Interviewer: How does the starting design, an antibody Fv, sit on this Burkholderiales hemerythrin?

Target: MDNIYEALRESHDLQRKLCRQLVRIKPEDPRAQEIYRELRIELAAHAAAEERFLYAPILLDDLGLKPSRHALSEHHEIDECVEALGEARDNPKAWPELAKKLSHEVHHHLKEEETKFFQLSGKILSELQKSSLAGKYRRDLKRMRGVVA

Starting design: VH: EVQLQESGPSLVKPSQTLSLTCSVTGDSTTRDPWSWIRKFPGNKLEYMGYIIQLDFTYYHPSLKSRISITRDTSKNQHYLQLSSVTTEDTATYYCANGRLTYWGEGTLVTVSA VL: DIVLTQSPATLSVTPGDSVSLSCRASQSVSNWFHWYQQKSHESPRLLIKYALIRSSGIPSRFSGSGSGTDFTLSINSVETEDFGMYFCQQRESKPRTFGGGTKLEIK

The predicted pose of the binder on its target:
């Protein structure tokens, strides 16, 4: 049976893959911009859907406040890293360090979510919620990919 | 392009609450943080705090007991409240986006008896 | 809190001079560091982002350098419109802090 954690891990795996590709590729390679674009879209769409269909539901429990505040702060830091890298498009001196920073922040955030945040959310969400939120997240992820593209 | 404009009273008495509104026009995203910054006489800048998605806020620790940043997404406005003001809160108050690439014009608020 | 120390506090120059403004952080802020300009009666304006990148519309005479704890804003051939205040900011650690400013004034 599908659940919200399996749905989120699928996007997380894609994000990690794109981050590894982004860090390896030379800034001057035209594929670098394509990889950056794909990563930007997935990060923004995933964050929006995750905020709506994981973070918001767990905020109805007091136990969810501090973890959700932390996770949202990390989404904000990732957003800033994405913007910083995009603005370095024509600056090959700045690009590699900014790409590494983005990859680091994404990997850190995803690891904390998969090892700690999911366990906490499991104490808050019912089994029915875990299943129903998966469908809602997947539909919103697909919609948001189109919106942010 | 995004434009920001502060509004509110220019004179506030000590012990009252300073209340300001920031009105945002133009292209913005719901995921952008919105910030308040103030500049004291003598040119010192302070990043007061910001509001992000789901109305979570971060406040400068020295202000945490007195500050409130809120927003109304339907009006495209965000608000600053600073309670129990003293003359040391006299400053020019700016609203801005989180990256500080867009700034309001600023509004001088004088705290005086 | 991360303290940013700007030096000098005031820099008096003749138009056409080239100058450097310094900002030192009390601990590393990596590249999460910006420079702002504020002219009289205006709002601050983002000049250099992430230590190295000119913001849109900023003339090429402005450039930034440094990383970690020591940062420099360089202005090649100062123009009369450049006089005003210059502030650095770090965004690596909360609270986000500004330097005390350098006033660039005509000699």
């Amino acid at each position: 049976m599908d659940n919200i954690y399996e749905a989120l891990r699928e996007s997380h795996d894609l994000q990690r893959k794109l981050c590894r590709q982004l860090v390896r590729i030379k800034p001057e390679d035209p594929r670098a911009q394509e990889i950056y674009r794909e990563l930007r879209i997935e990060l923004a769409a995933h964050a929006a859907a995750e905020e709506r269909f994981l973070y918001a539901p767990i905020l109805l429990d007091d136990l969810g406040l501090k973890p959700s505040r932390h996770a949202l702060s990390e989404h904000h830091e990732i957003d800033e890293c994405v913007e910083a890298l995009g603005e370095a498009r024509d600056n090959p001196k700045a690009w590699p360090e900014l790409a590494k920073k983005l990859s680091h922040e994404v990997h850190h955030h995803l690891k904390e979510e998969e090892t700690k945040f999911f366990q906490l959310s499991g104490k808050i969400l019912s089994e029915l919620q875990k299943s129903s939120l998966a469908g809602k997240y997947r539909r919103d992820l697909k919609r948001m990919r189109g919106v942010v593209a | 392009e995004v434009q920001l404009q502060e509004s509110g009273p220019s004179l506030v008495k000590p012990s009252q609450t300073l209340s300001l509104t920031c009105s945002v026009t133009g292209d913005s995203t719901t995921r952008d943080p919105w910030s308040w910054i103030r500049k004291f006489p003598g040119n010192k800048l302070e990043y007061m705090g910001y509001i992000i998605q789901l109305d979570f806020t971060y406040y400068h620790p020295s202000l945490k007991s007195r500050i409130s940043i809120t927003r109304d997404t339907s009006k495209n406005q965000h608000y600053l409240q600073l309670s129990s003001v003293t003359t040391e809160d006299t400053a020019t108050y700016y609203c801005a986006n989180g990256r500080l690439t867009y700034w309001g014009e600023g509004t001088l608020v004088t705290v005086s008896a | 809190d991360i303290v940013l120390t700007q030096s000098p506090a005031t820099l008096s120059v003749t138009p056409g001079d080239s100058v450097s403004l310094s900002c030192r952080a009390s601990q590393s802020v990596s590249n999460w560091f910006h420079w702002y300009q504020q002219k009289s009666h205006e709002s601050p304006r983002l000049l250099i982002k992430y230590a190295l990148i000119r913001s849109s519309g900023i003339p090429s005479r402005f450039s930034g350098s440094g990383s970690g704890t020591d940062f420099t804003l360089s202005i090649n051939s100062v123009e009369t419109e450049d006089f005003g205040m210059y502030f650095c900011q770090q965004r690596e650690s909360k609270p986000r802090t500004f330097g005390g400013g350098t006033k660039l004034e005509i000699k």

Designer: It lies across the target's helices. With each chain numbered sequentially, heavy-chain CDR-H2 covers target L59 and L72, while light-chain W32 and Y50 rest against the helix carrying target E80 and A84. Several basic side chains pair with target carboxylates. All structures and binding outcomes here are predicted, not measured.

Interviewer: What about heavy-chain Y50->Q and R99->A with light-chain R91->F?

Designer: Heavy-chain Y50 grazes target H76, and the arginines form salt bridges with target E83 and E80, respectively. Predicted binding is about the same. Both bridges disappear, but new contacts, including heavy-chain Y58 with target R69, may compensate. The starting design remains the baseline.

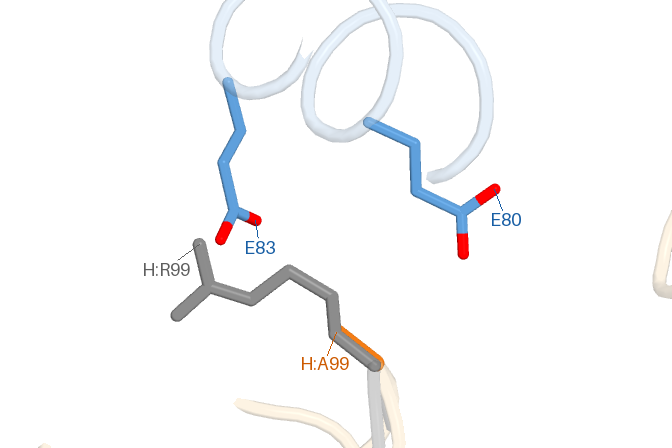
Heavy-chain R99->A beside target E80 and E83, with the old side chain gray, the new one orange and target residues blue. Throughout, dashed lines are the polar contacts of just the one model drawn; the text counts only contacts that most of the models share.

Interviewer: And heavy-chain L54->K?

Designer: The leucine nestles against target A56, L59 and L72. This design is predicted to bind far more weakly. No reliable pose emerges, but a charge probably suits that nonpolar patch poorly.

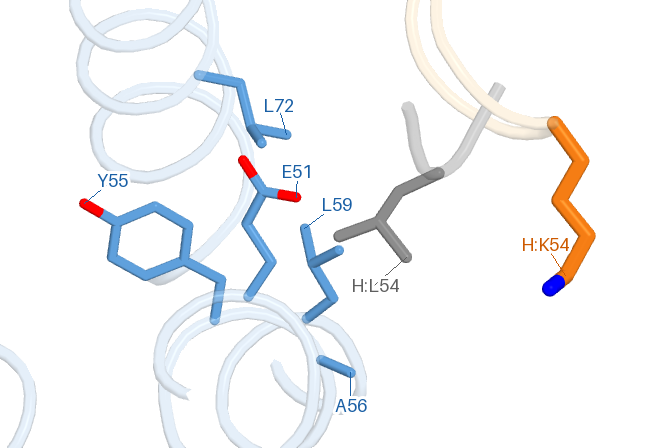
Heavy-chain L54->K, overlaid on the earlier pose, near target A56, L59 and L72.

Interviewer: What does light-chain Y50->N do?

Designer: The tyrosine lies against target A84. The predicted effect is strongly negative. The binder cannot be placed with confidence, perhaps because asparagine lacks the ring's broad packing surface.

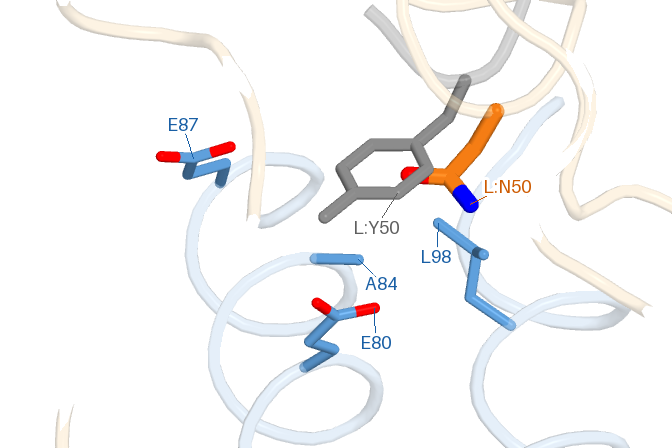
Light-chain Y50->N near target A84 and E87.

Interviewer: How about heavy-chain R31->K with light-chain Y50->S and R96->N?

Designer: Heavy-chain R31 pairs with target E51 and D79. Light-chain Y50 covers target A84, and light-chain R96 bonds to target H76 and E80. The combination is predicted to bind much worse, with no dependable pose. Losing the tyrosine ring is a plausible cause, though it is not isolated.

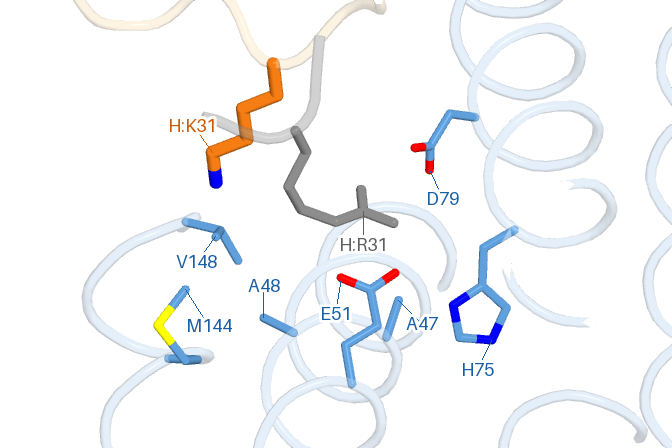
Heavy-chain R31->K, overlaid on the earlier pose, near target E51 and D79.

Interviewer: And light-chain S30->T with N31->L?

Designer: Neither original residue holds a steady target contact. The design is predicted to bind far more tightly and becomes the baseline. The leucine settles against target A94 and E97, while the threonine brushes the latter. Added nonpolar contact probably helps, though the credit belongs to the pair.

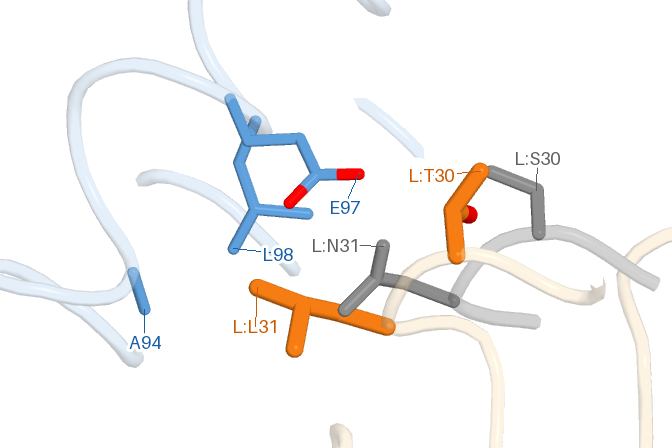
Light-chain N31->L and S30->T near target A94, E97 and L98.

Interviewer: What comes of heavy-chain I52->S with light-chain T30->H?

Designer: The isoleucine sits against target L72 and H76, and the threonine skims target E97. The predicted effect is large and negative. Histidine stays peripheral, while serine scarcely reaches the isoleucine's partners, and heavy-chain Q53 loses its hydrogen bond to target E51. Looser CDR-H2 packing may be responsible.

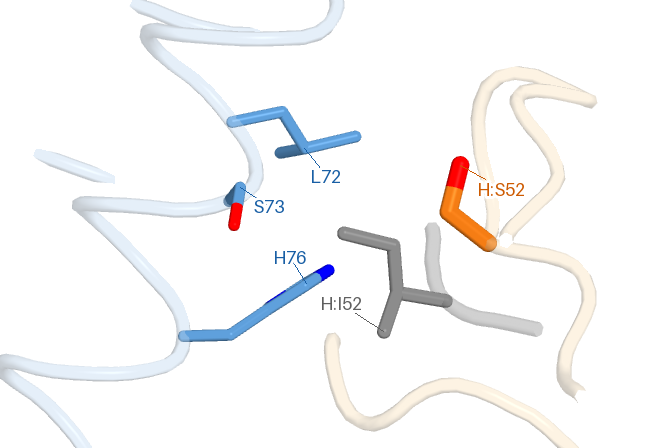
Heavy-chain I52->S near target L72, S73 and H76.

Interviewer: Suppose light-chain Y50->N comes with L52->I?

Designer: The tyrosine now covers target A84 and E87, while the leucine just reaches target N91, K93 and A94. This pair is predicted to bind far worse. Isoleucine gains packing against target A94, but light-chain L31 loses it, and asparagine only grazes target A84. Again, the missing ring seems costly.

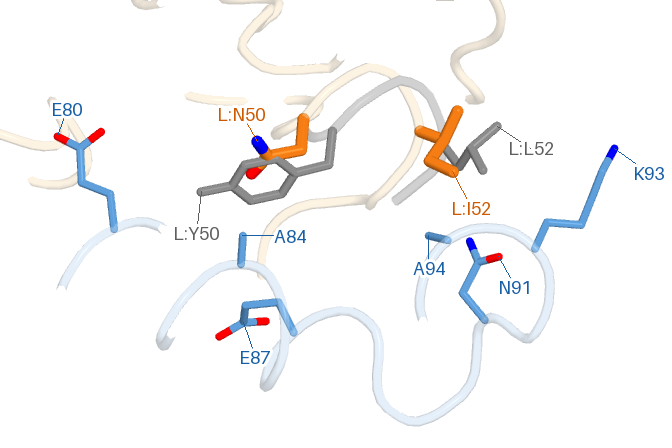
Light-chain L52->I and Y50->N near target A84, E87 and A94.

Interviewer: What about heavy-chain R31->S alone?

Designer: The arginine bridges to target E51 and D79. Predicted binding is essentially unchanged, so the baseline stays. Serine makes no lasting contact, suggesting those bridges add little, perhaps because pairing the charges barely repays stripping their water.

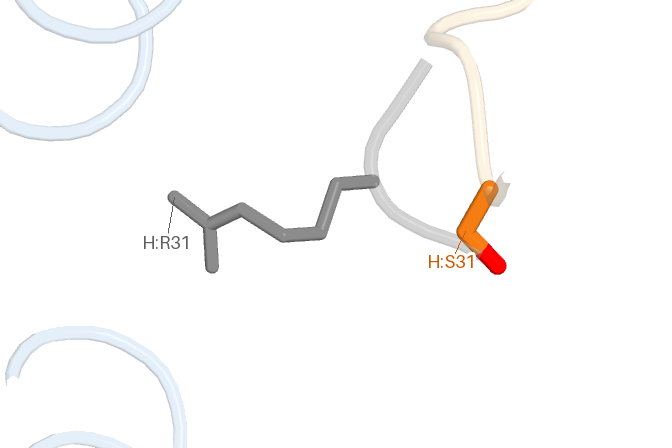
Heavy-chain R31->S, with the old binder overlaid on the new pose and no target residue close enough to draw.

Interviewer: And heavy-chain R31->K with light-chain L31->Y and R96->A?

Designer: Heavy-chain R31 pairs with target E51 and D79, light-chain L31 meets target A94 and E97, and light-chain R96 engages target H76 and E80. The predicted effect is roughly neutral, and nothing is kept. Tyrosine preserves the leucine's contacts, while lysine and alanine make no steady ones. Both arginines look dispensable, unless the tyrosine offsets their loss.

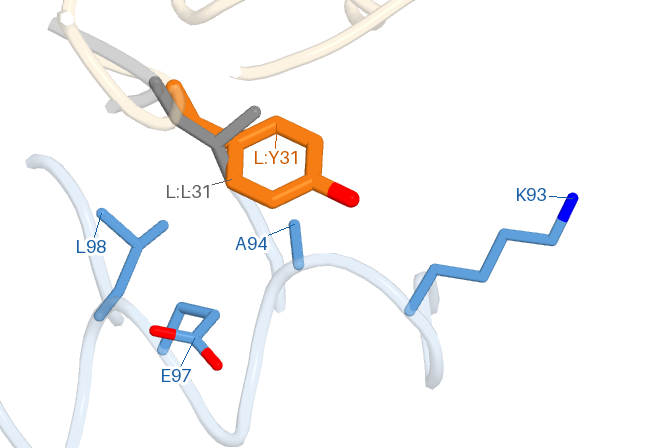
Light-chain L31->Y near target A94, E97 and L98.

Interviewer: How does heavy-chain L100->R with light-chain W32->F fare?

Designer: The leucine has no stable target contact, while the tryptophan lies against target E80, C81, A84, L98 and K101. This design is predicted to bind better, so both substitutions carry forward. Phenylalanine keeps the same partners. The new arginine finds no steady partner, but heavy-chain R99 switches its salt bridge from target E83 to D79. Either ring fit or added positive charge near this acidic surface could explain the gain.

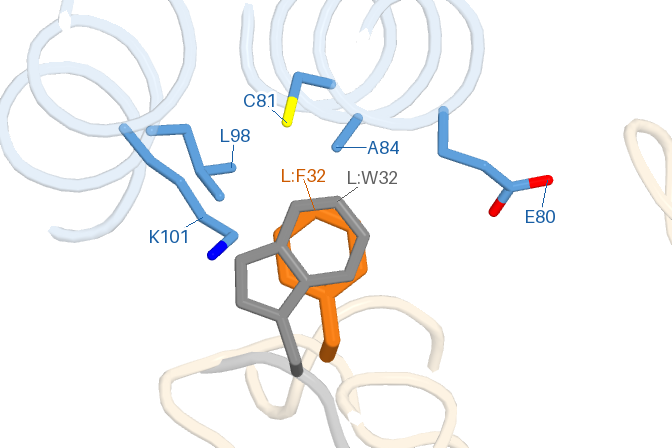
Light-chain W32->F among target E80, C81, A84, L98 and K101.

Interviewer: What about heavy-chain I52->F and F56->L with light-chain F32->N?

Designer: Heavy-chain I52 touches target L72, and heavy-chain F56 spans target L59, L65, S68, R69 and L72. Light-chain F32 fills the site around target C81 and L98. Together they are predicted to bind more weakly. The new phenylalanine adds target H76, but the leucine covers less, and asparagine merely brushes target K101. Vacating the light-chain aromatic's site may outweigh any gain.

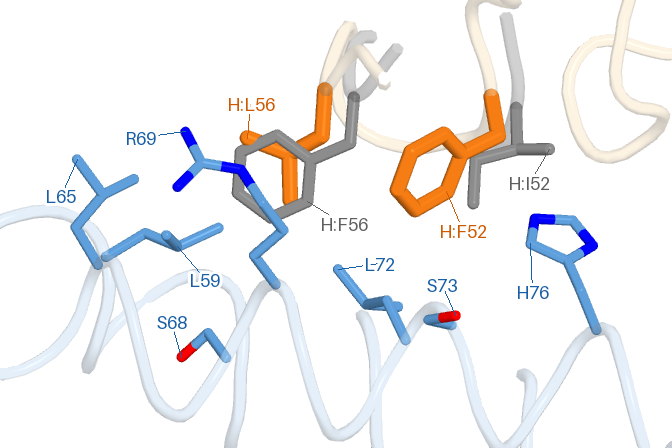
Heavy-chain F56->L and I52->F near target L59, R69, L72 and H76.

Interviewer: And heavy-chain F56->N by itself?

Designer: That removes the ring spanning target L59, L65, S68, R69 and L72. The predicted effect is positive, making this the baseline. Asparagine stays against target R69 and L72 and hydrogen-bonds to that arginine's backbone and side chain. These bonds apparently more than repay the lost hydrophobic contact.

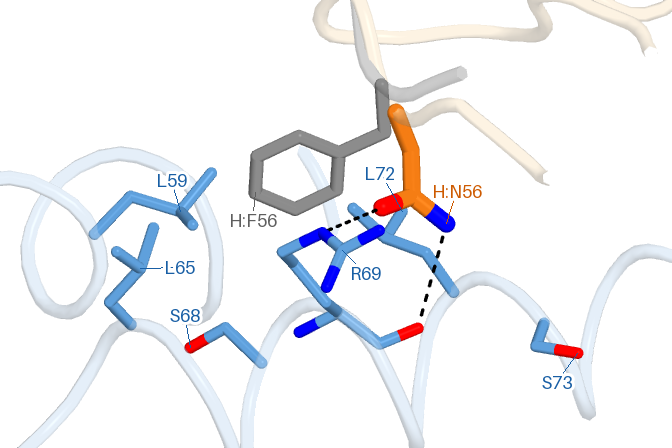
Heavy-chain F56->N near target L59, R69 and L72.

Interviewer: What follows from heavy-chain P33->T with light-chain L31->N?

Designer: The proline rests on target H76, and the leucine on target A94, E97 and L98. The design is predicted to bind worse. Threonine retains the histidine contact, but asparagine hardly engages, and light-chain F32 loses packing against target A84 and L98. The leucine may therefore also support its neighbour, although a cost from replacing proline cannot be excluded.

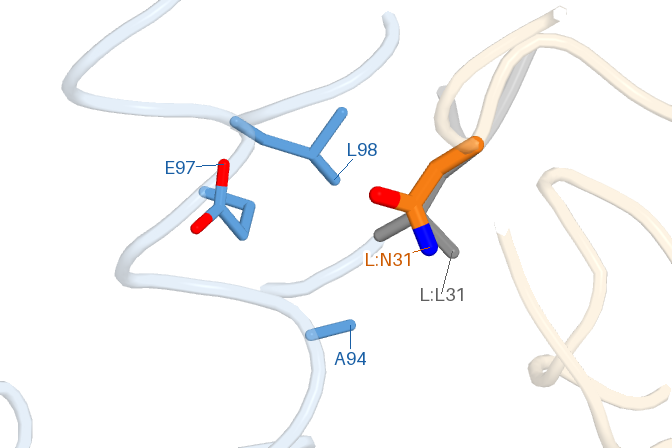
Light-chain L31->N near target A94, E97 and L98.

Interviewer: How about light-chain Y50->V?

Designer: The tyrosine stretches across target A84 and E87. With valine, the design is predicted to bind much more weakly. Only the alanine contact survives, suggesting that hydrophobicity without the ring's reach is insufficient.

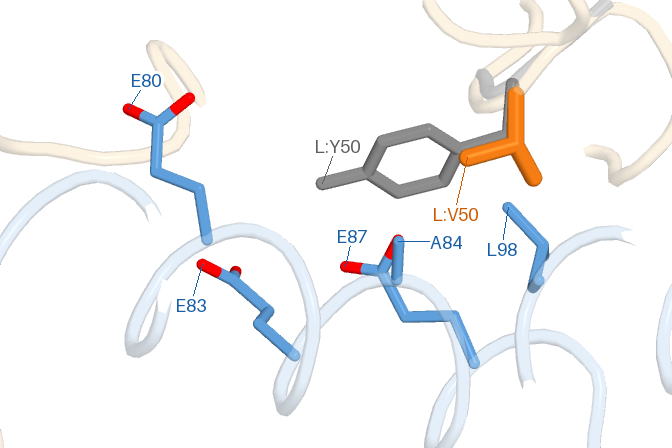
Light-chain Y50->V near target A84 and E87.

Interviewer: And heavy-chain Y58->I and T101->G with light-chain R96->K?

Designer: Neither heavy-chain residue touches the target consistently, while the arginine bonds to target H76 and E80. The design is predicted to bind more tightly and becomes the baseline. None of the new residues makes steady contact. Heavy-chain R99 gains packing against target D79 and E80 but loses its bridge to the former. These contacts do not clearly explain the gain.

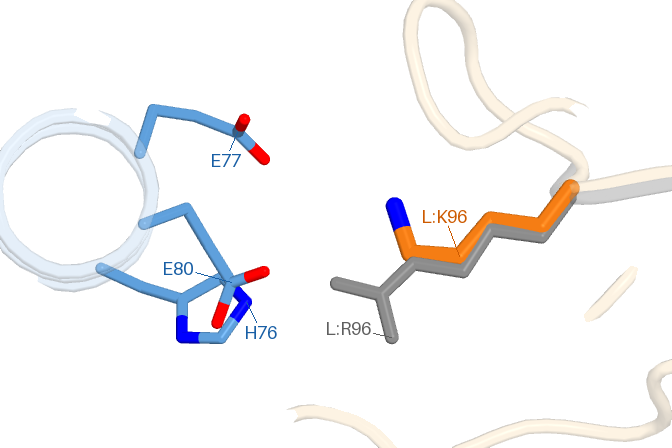
Light-chain R96->K near target H76, E77 and E80.

Interviewer: Which design is best overall?

Designer: That one, which is predicted to bind far more tightly than the start. It carries heavy-chain F56->N, Y58->I, L100->R and T101->G, plus light-chain S30->T, N31->L, W32->F and R96->K.

Final design: VH: EVQLQESGPSLVKPSQTLSLTCSVTGDSTTRDPWSWIRKFPGNKLEYMGYIIQLDNTIYHPSLKSRISITRDTSKNQHYLQLSSVTTEDTATYYCANGRRGYWGEGTLVTVSA VL: DIVLTQSPATLSVTPGDSVSLSCRASQSVTLFFHWYQQKSHESPRLLIKYALIRSSGIPSRFSGSGSGTDFTLSINSVETEDFGMYFCQQRESKPKTFGGGTKLEIK

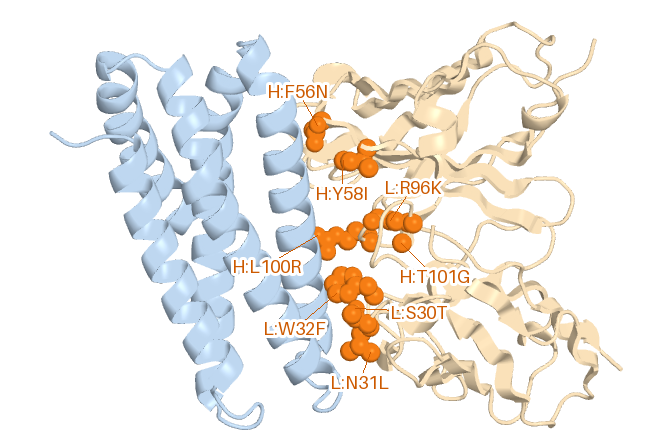
The final complex, with the target pale blue, the binder pale orange and side chains that differ from the start as orange spheres.

Interviewer: What does this target want from a binder?

Designer: Single substitutions give the clearest lessons. The predictions favor a tyrosine ring at light-chain 50 over target A84 and E87, nonpolar leucine at heavy-chain 54 against target L59 and L72, and hydrogen-bonding asparagine at heavy-chain 56 beside target R69. Combined substitutions point less firmly to bulky hydrophobic residues at light-chain 31 and heavy-chain 52, and an aromatic at light-chain 32. Despite the acidic surface, several salt bridges appear expendable. The predictions argue against shrinking light-chain Y50, placing a positive charge at heavy-chain 54, or putting small polar residues at heavy-chain 52 and light-chain 31 and 32.